Client: My target is DhaM, the phosphoryl donor subunit of dihydroxyacetone kinase from Macrococcus armenti, and my binder is a nanobody.

Target sequence: MEILIVSHSEDVAKGTKVLLEQMAKDVVVKTTGGINGEIGTSIDDIIEMFDSVEGEAICFYDIGSSKMNIEMALEMNDYSNIHIAHYPVLEGAFLASVESILGKNTDEIFESLAQNFKEKIK

Starting nanobody: QVQLQESGGGLVQPGGSLRLSCAASGSSFSILASGWYRQTPGNQRELVATILFTGLAAYADSLKGRFTISRENAENTVYLQMNSLKPEDTAIYYCKYDVRLGDGTLEDYWGQGTQVTVSS

Computed backbone of the complex, before any changes:
Amino acid sequence: MEILIVSHSEDVAKGTKVLLEQMAKDVVVKTTGGINGEIGTSIDDIIEMFDSVEGEAICFYDIGSSKMNIEMALEMNDYSNIHIAHYPVLEGAFLASVESILGKNTDEIFESLAQNFKEKIK
Amino acid sequence: QVQLQESGGGLVQPGGSLRLSCAASGSSFSILASGWYRQTPGNQRELVATILFTGLAAYADSLKGRFTISRENAENTVYLQMNSLKPEDTAIYYCKYDVRLGDGTLEDYWGQGTQVTVSS
Repeated sequence: MEILIVSHSEDVAKGTKVLLEQMAKDVVVKTTGGINGEIGTSIDDIIEMFDSVEGEAICFYDIGSSKMNIEMALEMNDYSNIHIAHYPVLEGAFLASVESILGKNTDEIFESLAQNFKEKIK
Repeated sequence: QVQLQESGGGLVQPGGSLRLSCAASGSSFSILASGWYRQTPGNQRELVATILFTGLAAYADSLKGRFTISRENAENTVYLQMNSLKPEDTAIYYCKYDVRLGDGTLEDYWGQGTQVTVSS
């Protein structure tokens, strides 16, 4: 199971990855964010990250325009193995990371997310 | 630069309870997460429970709700309340702290381990 972080800020995405890897040892976290050192997201970078995934993944995002770029990337290619989580990035990704290490599958992790958090407004 | 003091282990009969504690001390650190792991001979250390600085906790499914992790922020102490103990809970229990040091470095610290033995 891989955890994916999409953020408008490269520093936010990388910082979240570092925290998750420290707190949930052996978790695989991949990130993308920023455009040429500025705020933004790149559909091409999202696709490159999605193409790199081995197996199943859960993808978290920070704001609505990141979500839109993720959704566009999913429409351009078949990524049935990538599941978008509409939950808080840090706490949601922490829970998913720990439960992934414990061997839970995607359905079990999403059930836990729903029990602990209110879904973001779409 | 961070020292951990574990306590609360020992011998207990099946069905009994124990409360483990782990206090973190030192200068210039902040706690990101803390948790408990356990290890039996010949096996890898396994996660029992972990708690994020926000208070969000996660547990290994094998515990079936018998263990509760909690923390006391004023004393930088994490607890594991273990109820309805079974012989298979016999292990060395380790606390772990994930911290940010004063220079911004992220580090993890492990306790020395405390033996929990559940025997009739």

How does it sit?

Consultant: All structures and binding effects here are computed predictions, not experimental findings. Numbering is sequential along each chain, without an antibody scheme.

The binder's CDR2 covers a largely hydrophobic patch formed by target Met23, Leu90, Phe94 and Val98, and its Thr54 hydrogen-bonds to target Glu91. CDR1 and CDR3 meet the target helix bearing Leu19, Gln22 and Met23. From the framework, Leu47 rests against target Leu102 and Asp61 forms a salt bridge with target Lys104. Each trial builds on the best design so far, the reference, and is compared with it.

Client: What happens with p.Thr54Glu and p.Arg100Tyr? Thr54 has that bond to target Glu91, while Arg100 grazes target Leu19.

Consultant: Predicted affinity falls sharply, and no reliable pose emerges. Placing a carboxylate beside target Glu91 plausibly causes repulsion, though the two mutations cannot be separated.

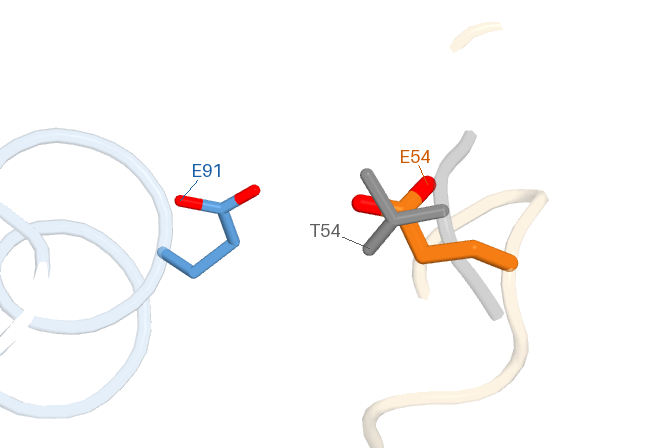
Binder p.Thr54Glu beside target Glu91, with the old side chain gray, the new one orange and target residues blue. The close-ups each come from a single predicted structure, whose polar contacts are dashed; the text goes by what most predictions agree on, which may be fewer bonds.

Client: And p.Asp98Gly with p.Asp108Trp? Asp98 hydrogen-bonds to target Gln22 and touches Met23; binder Asp108 only brushes that glutamine.

Consultant: The pair ranks worse. Tryptophan covers target Leu19, Gln22 and Met23, but glycine makes no lasting contact, and binder Thr54 loses its hydrogen bond. The added packing apparently cannot replace the lost polar interactions.

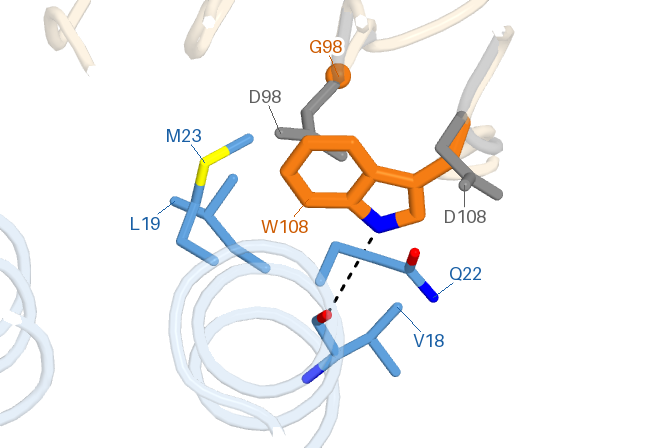
Binder p.Asp98Gly and p.Asp108Trp near target Leu19, Gln22 and Met23, with the old binder overlaid on the new pose.

Client: What about p.Leu56Met and p.Ala58Val? Leu56 contacts target Glu91, Phe94, Asn116 and Phe117; Ala58 touches target Val98.

Consultant: Predicted affinity rises, making this the reference. Methionine trades target Phe94 for Leu95, while valine reaches both and keeps Val98. Binder Thr50 also gains target Phe94. Fuller coverage of the hydrophobic patch probably helps.

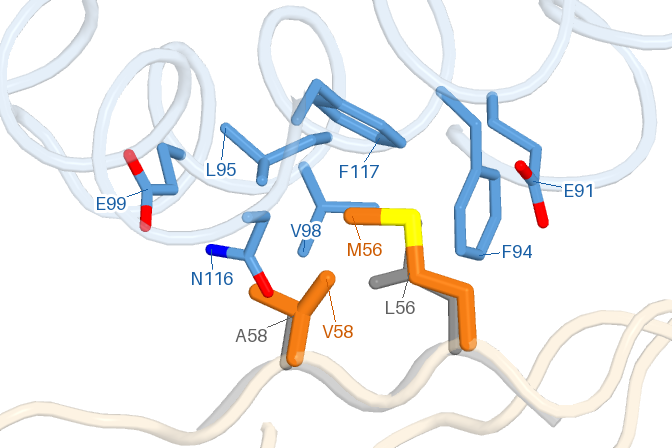
Binder p.Leu56Met and p.Ala58Val among target Glu91, Phe94, Leu95, Val98 and Phe117.

Client: How about p.Ser34Gln and p.Glu107Leu? Ser34 has no persistent target contact, and Glu107 skims target Gln22.

Consultant: This ranks better, and both mutations carry forward. Neither gains a contact, although binder Val58 now reaches target Glu99, and binder Asp61 lies near the like-charged target Glu108. The contacts do not clearly explain the gain.

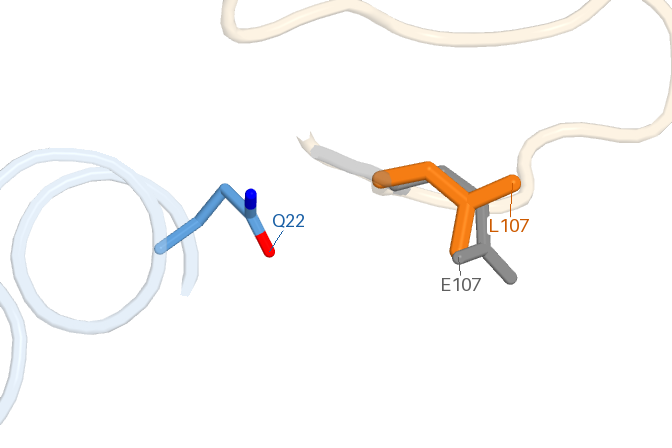
Binder p.Glu107Leu near target Gln22.

Client: What of p.Asp98Tyr with p.Leu106Glu? Asp98 bonds to target Gln22, and Leu106 lies against target Val18, Leu19 and Gln22.

Consultant: Predicted affinity falls. Tyrosine meets target Leu19 and Gln22 without the hydrogen bond, and glutamate scarcely reaches target Val18. Losing the bond and putting charge by a nonpolar surface could both contribute.

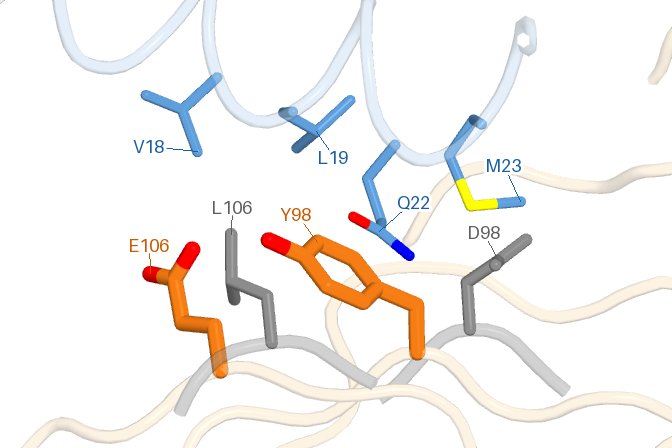
Binder p.Asp98Tyr and p.Leu106Glu beside target Val18, Leu19, Gln22 and Met23.

Client: And p.Leu106Tyr alone, replacing that same leucine?

Consultant: It ranks worse. Tyrosine retains only target Val18, and binder Asp98 loses its bond to target Gln22. The larger ring may fit this helix less snugly.

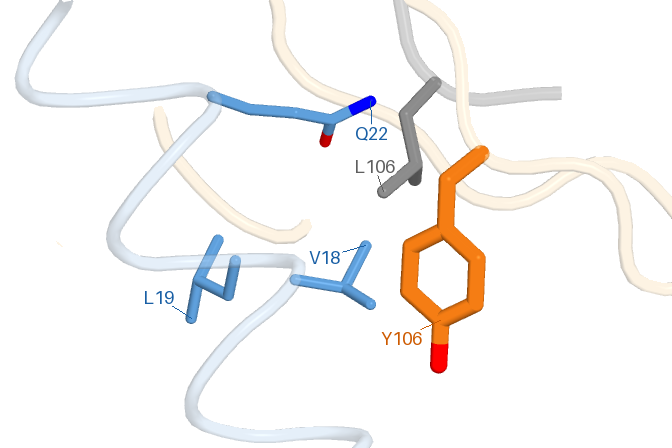
Binder p.Leu106Tyr with target Val18, Leu19 and Gln22.

Client: Take p.Thr50Gln and p.Phe53Val. Thr50 touches target Phe94 and Val98, while Phe53 rests on target Leu90.

Consultant: That trial ranks far worse. Glutamine bonds to the backbone of target Met23 and keeps Phe94 but loses Val98. Valine has no stable contact, perhaps being too short to reach target Leu90. Either loss could matter.

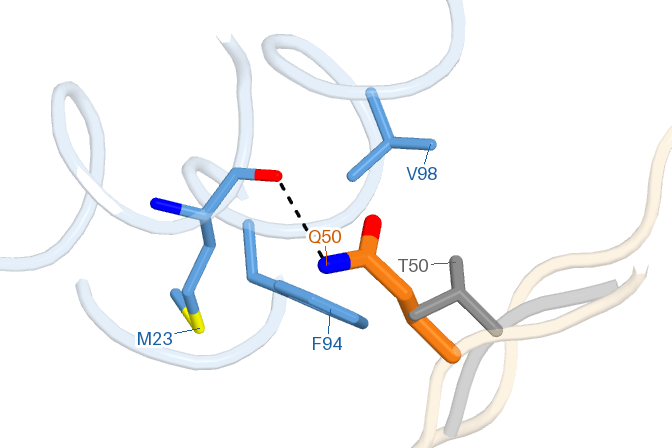
Binder p.Thr50Gln among target Met23, Phe94 and Val98.

Client: What if p.Phe53Val comes with p.Tyr59Lys instead? Tyr59 just grazes target Leu102.

Consultant: Predicted affinity falls steeply. Lysine remains as marginal as tyrosine, and valine again loses target Leu90. The shared loss suggests that binder Phe53 matters, although neither trial isolates it.

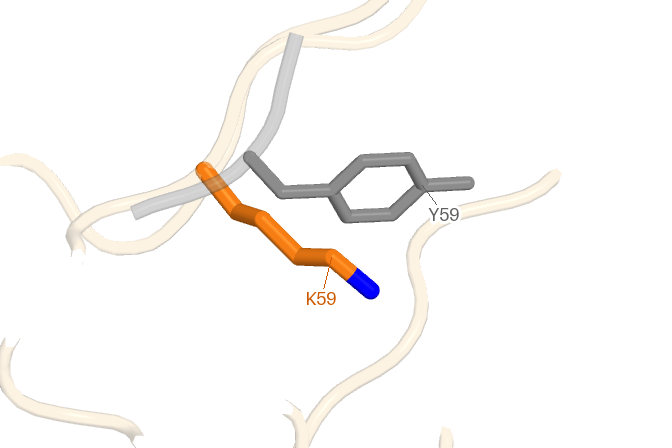
Binder p.Tyr59Lys, with no target residue near enough to draw.

Client: How do p.Leu32Tyr and p.Leu107Tyr fare? Leu32 contacts target Leu19, and Leu107 brushes target Gln22.

Consultant: Together they rank worse. Binder Tyr32 spreads across target Leu19, Gln22 and Met23. Both it and the backbone of binder Tyr107 hydrogen-bond to that glutamine, while binder Asp98 stops doing so. The new partners may displace a more useful one.

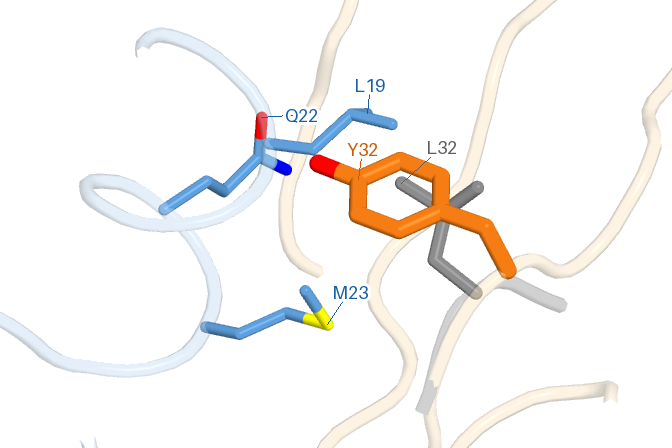
Binder p.Leu32Tyr beside target Leu19, Gln22 and Met23.

Client: And p.Lys96Leu with p.Asp108Thr? Both original residues lightly touch target Gln22, and the lysine also skims target Met23.

Consultant: There is a large fall in predicted affinity, with no dependable pose. Such faint contacts do not explain it; these charged residues might help shape CDR3.

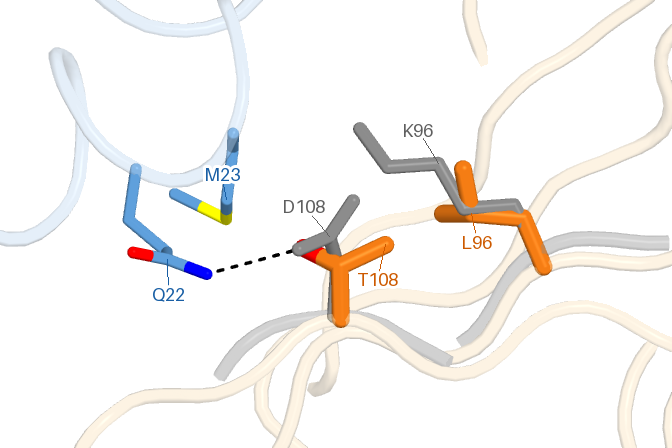
Binder p.Lys96Leu and p.Asp108Thr near target Gln22 and Met23.

Client: What about p.Met56Asn and p.Val58Tyr? Met56 meets target Glu91, Leu95 and Phe117; Val58 meets target Phe94, Leu95, Val98 and Glu99.

Consultant: The variant ranks far worse and cannot be placed reliably. Asparagine may be too polar for this patch, tyrosine too bulky, or both.

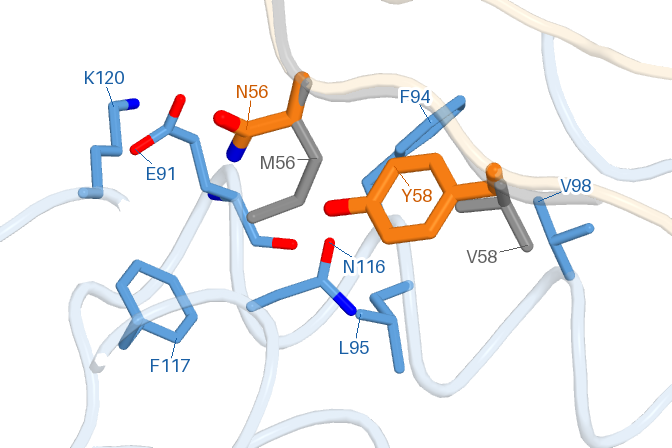
Binder p.Met56Asn and p.Val58Tyr overlaid on the earlier pose, near target Phe94, Leu95, Val98 and Phe117.

Client: Consider p.Leu52Phe and p.Asp108Tyr. Leu52 sits among target Met23, Glu91 and Phe94, while Asp108 grazes target Gln22.

Consultant: Predicted affinity falls a long way, leaving the pose uncertain. A ring at binder position 52 could crowd the middle of the interface, but the tyrosine may share responsibility.

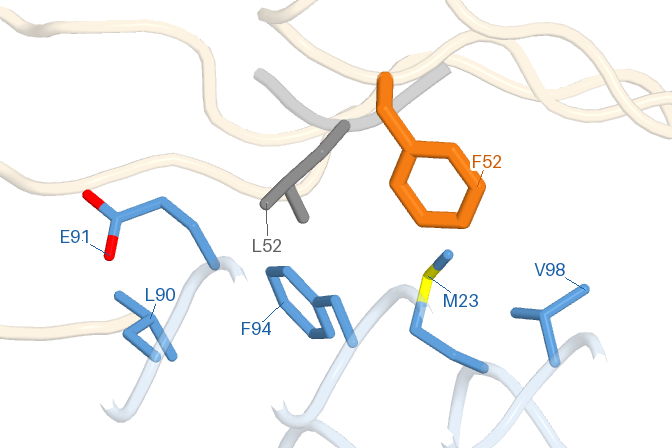
Binder p.Leu52Phe among target Met23, Leu90, Glu91 and Phe94.

Client: What does p.Leu106Arg do, given leucine's contacts with target Val18, Leu19 and Gln22?

Consultant: It ranks worse. Arginine keeps target Val18 and Gln22 but misses Leu19, and binder Asp98 loses its hydrogen bond. A long, charged chain seems a poor substitute for compact hydrophobic packing.

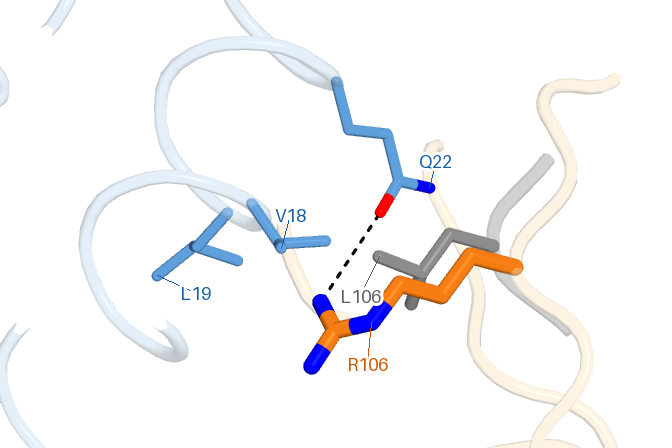
Binder p.Leu106Arg beside target Val18, Leu19 and Gln22.

Client: And p.Leu52His with p.Leu106Ser? The first leucine touches target Met23, Glu91 and Phe94, the second target Val18, Leu19 and Gln22.

Consultant: This ranks far worse, with no trustworthy pose. Making both leucines polar probably removes too much hydrophobic contact.

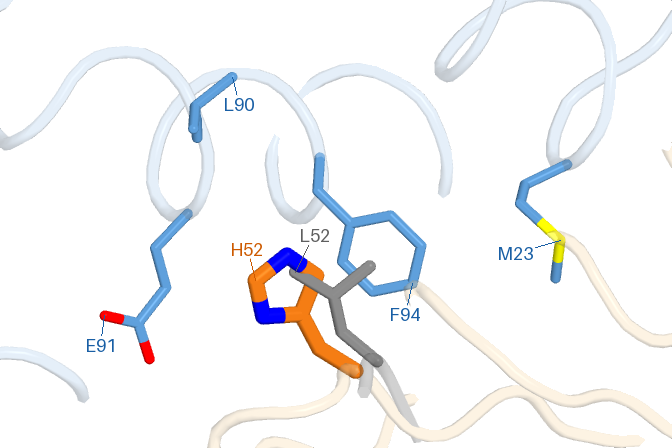
Binder p.Leu52His near target Met23, Leu90, Glu91 and Phe94.

Client: How about p.Leu106Phe, facing the same target Val18, Leu19 and Gln22?

Consultant: Predicted affinity falls. Phenylalanine keeps target Val18 and Gln22 but, like tyrosine and arginine, misses Leu19. Shape appears to matter as well as hydrophobicity.

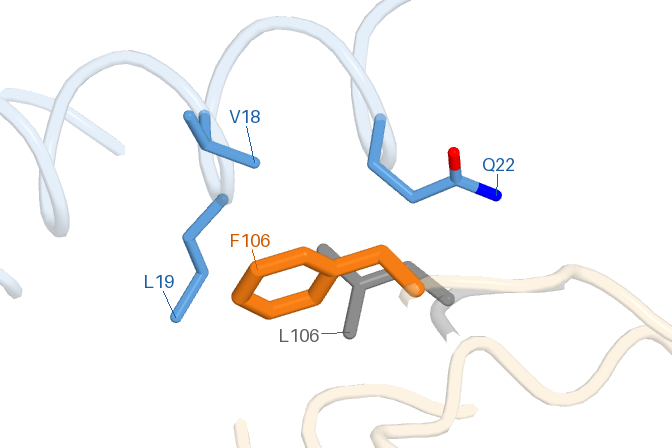
Binder p.Leu106Phe with target Val18, Leu19 and Gln22.

Client: What of p.Thr50Lys, where threonine touches target Phe94 and Val98?

Consultant: It ranks about the same, so the reference stays. Lysine keeps target Phe94 and loses Val98, but lies against target Met23 and bonds to its backbone. These changes may cancel out.

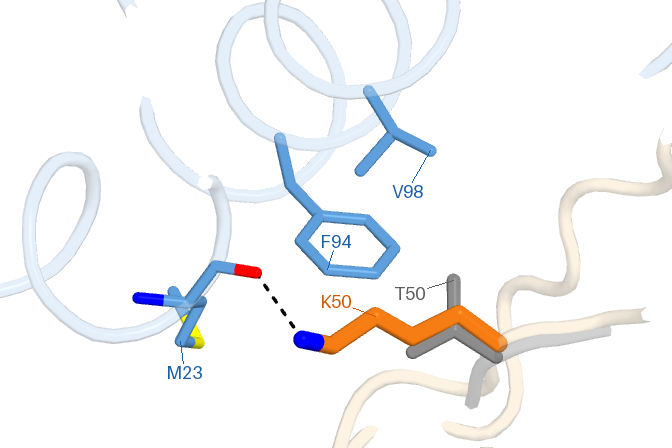
Binder p.Thr50Lys among target Met23, Phe94 and Val98.

Client: And p.Met56Leu, restoring the starting residue? Methionine contacts target Glu91, Leu95 and Phe117.

Consultant: Predicted affinity rises, and this becomes the reference. Leucine keeps those contacts and adds target Asn116, while binder Leu32 gains target Met23. Its less flexible, branched chain may fit better. That hints that p.Ala58Val drives the gain of the earlier pair.

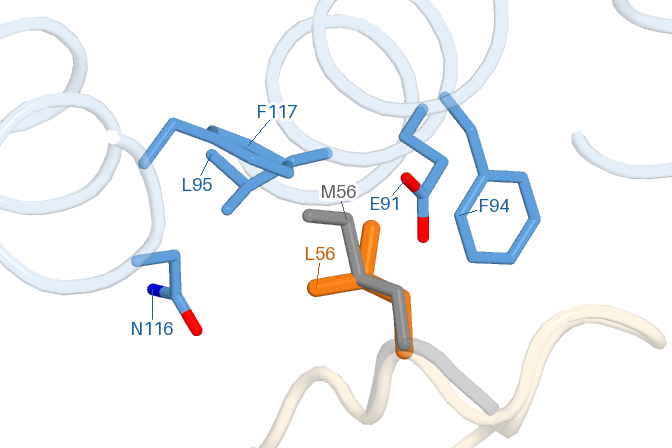
Binder p.Met56Leu beside target Glu91, Leu95, Asn116 and Phe117.

Client: What happens with p.Leu56Arg and p.Asp98Ile? Leu56 has the contacts you describe, and Asp98 bonds to target Gln22 and touches Met23.

Consultant: The pair ranks far worse, and no convincing pose appears. Arginine brings charge to a largely nonpolar site, and isoleucine's side chain cannot hydrogen-bond; either could be responsible.

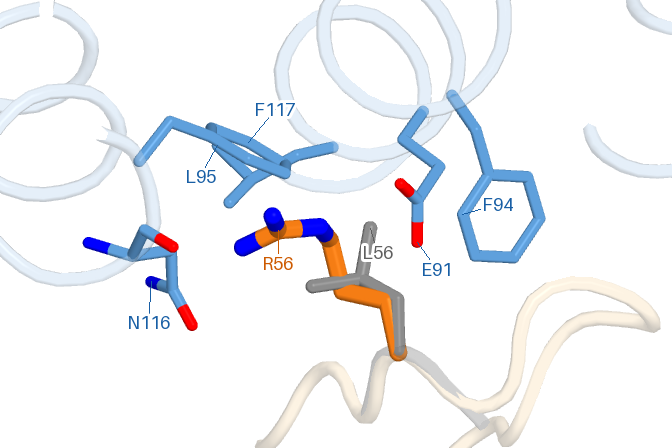
Binder p.Leu56Arg overlaid on the earlier pose, near target Glu91, Leu95, Asn116 and Phe117.

Client: Which design is best overall?

Consultant: The one carrying p.Ser34Gln, p.Ala58Val and p.Glu107Leu, with Leu56 restored. It ranks far better than the start, and its interface is predicted with confidence.

Its sequence is: QVQLQESGGGLVQPGGSLRLSCAASGSSFSILAQGWYRQTPGNQRELVATILFTGLAVYADSLKGRFTISRENAENTVYLQMNSLKPEDTAIYYCKYDVRLGDGTLLDYWGQGTQVTVSS

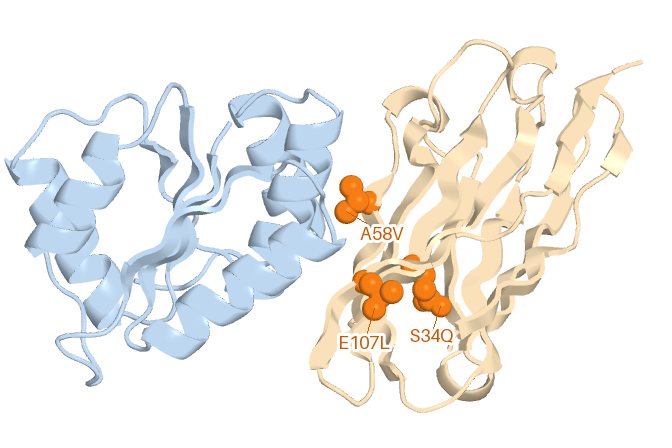
The final complex, with the target pale blue, the binder pale orange and side chains that differ from the start as orange spheres.

Client: So what does this target want from a binder?

Consultant: The predictions favor a hydrophobic CDR2: Leu52 against target Met23 and Phe94, Phe53 on target Leu90, Leu56 by target Leu95 and Phe117, and Val58 over target Phe94, Leu95 and Val98. Around it, they favor keeping small hydrogen-bonding partners, Thr54 for target Glu91 and Asp98 for target Gln22. In the best design, the backbone of binder Leu107 also bonds to that glutamine. The framework contacts of Leu47 and Asp61 persist, though no trial tests them.

At binder position 106, leucine outranks every replacement tried, although it retains only target Gln22 in the best design, so reaching Leu19 may not be the whole explanation. Binder position 50 tolerates lysine.

The predictions argue against an acid facing target Glu91, polar or bulky replacements for the aliphatic interface residues, and disturbing binder Lys96, Asp98 or Asp108. Most of those warnings rest on paired mutations, so the blame on any one position remains an inference.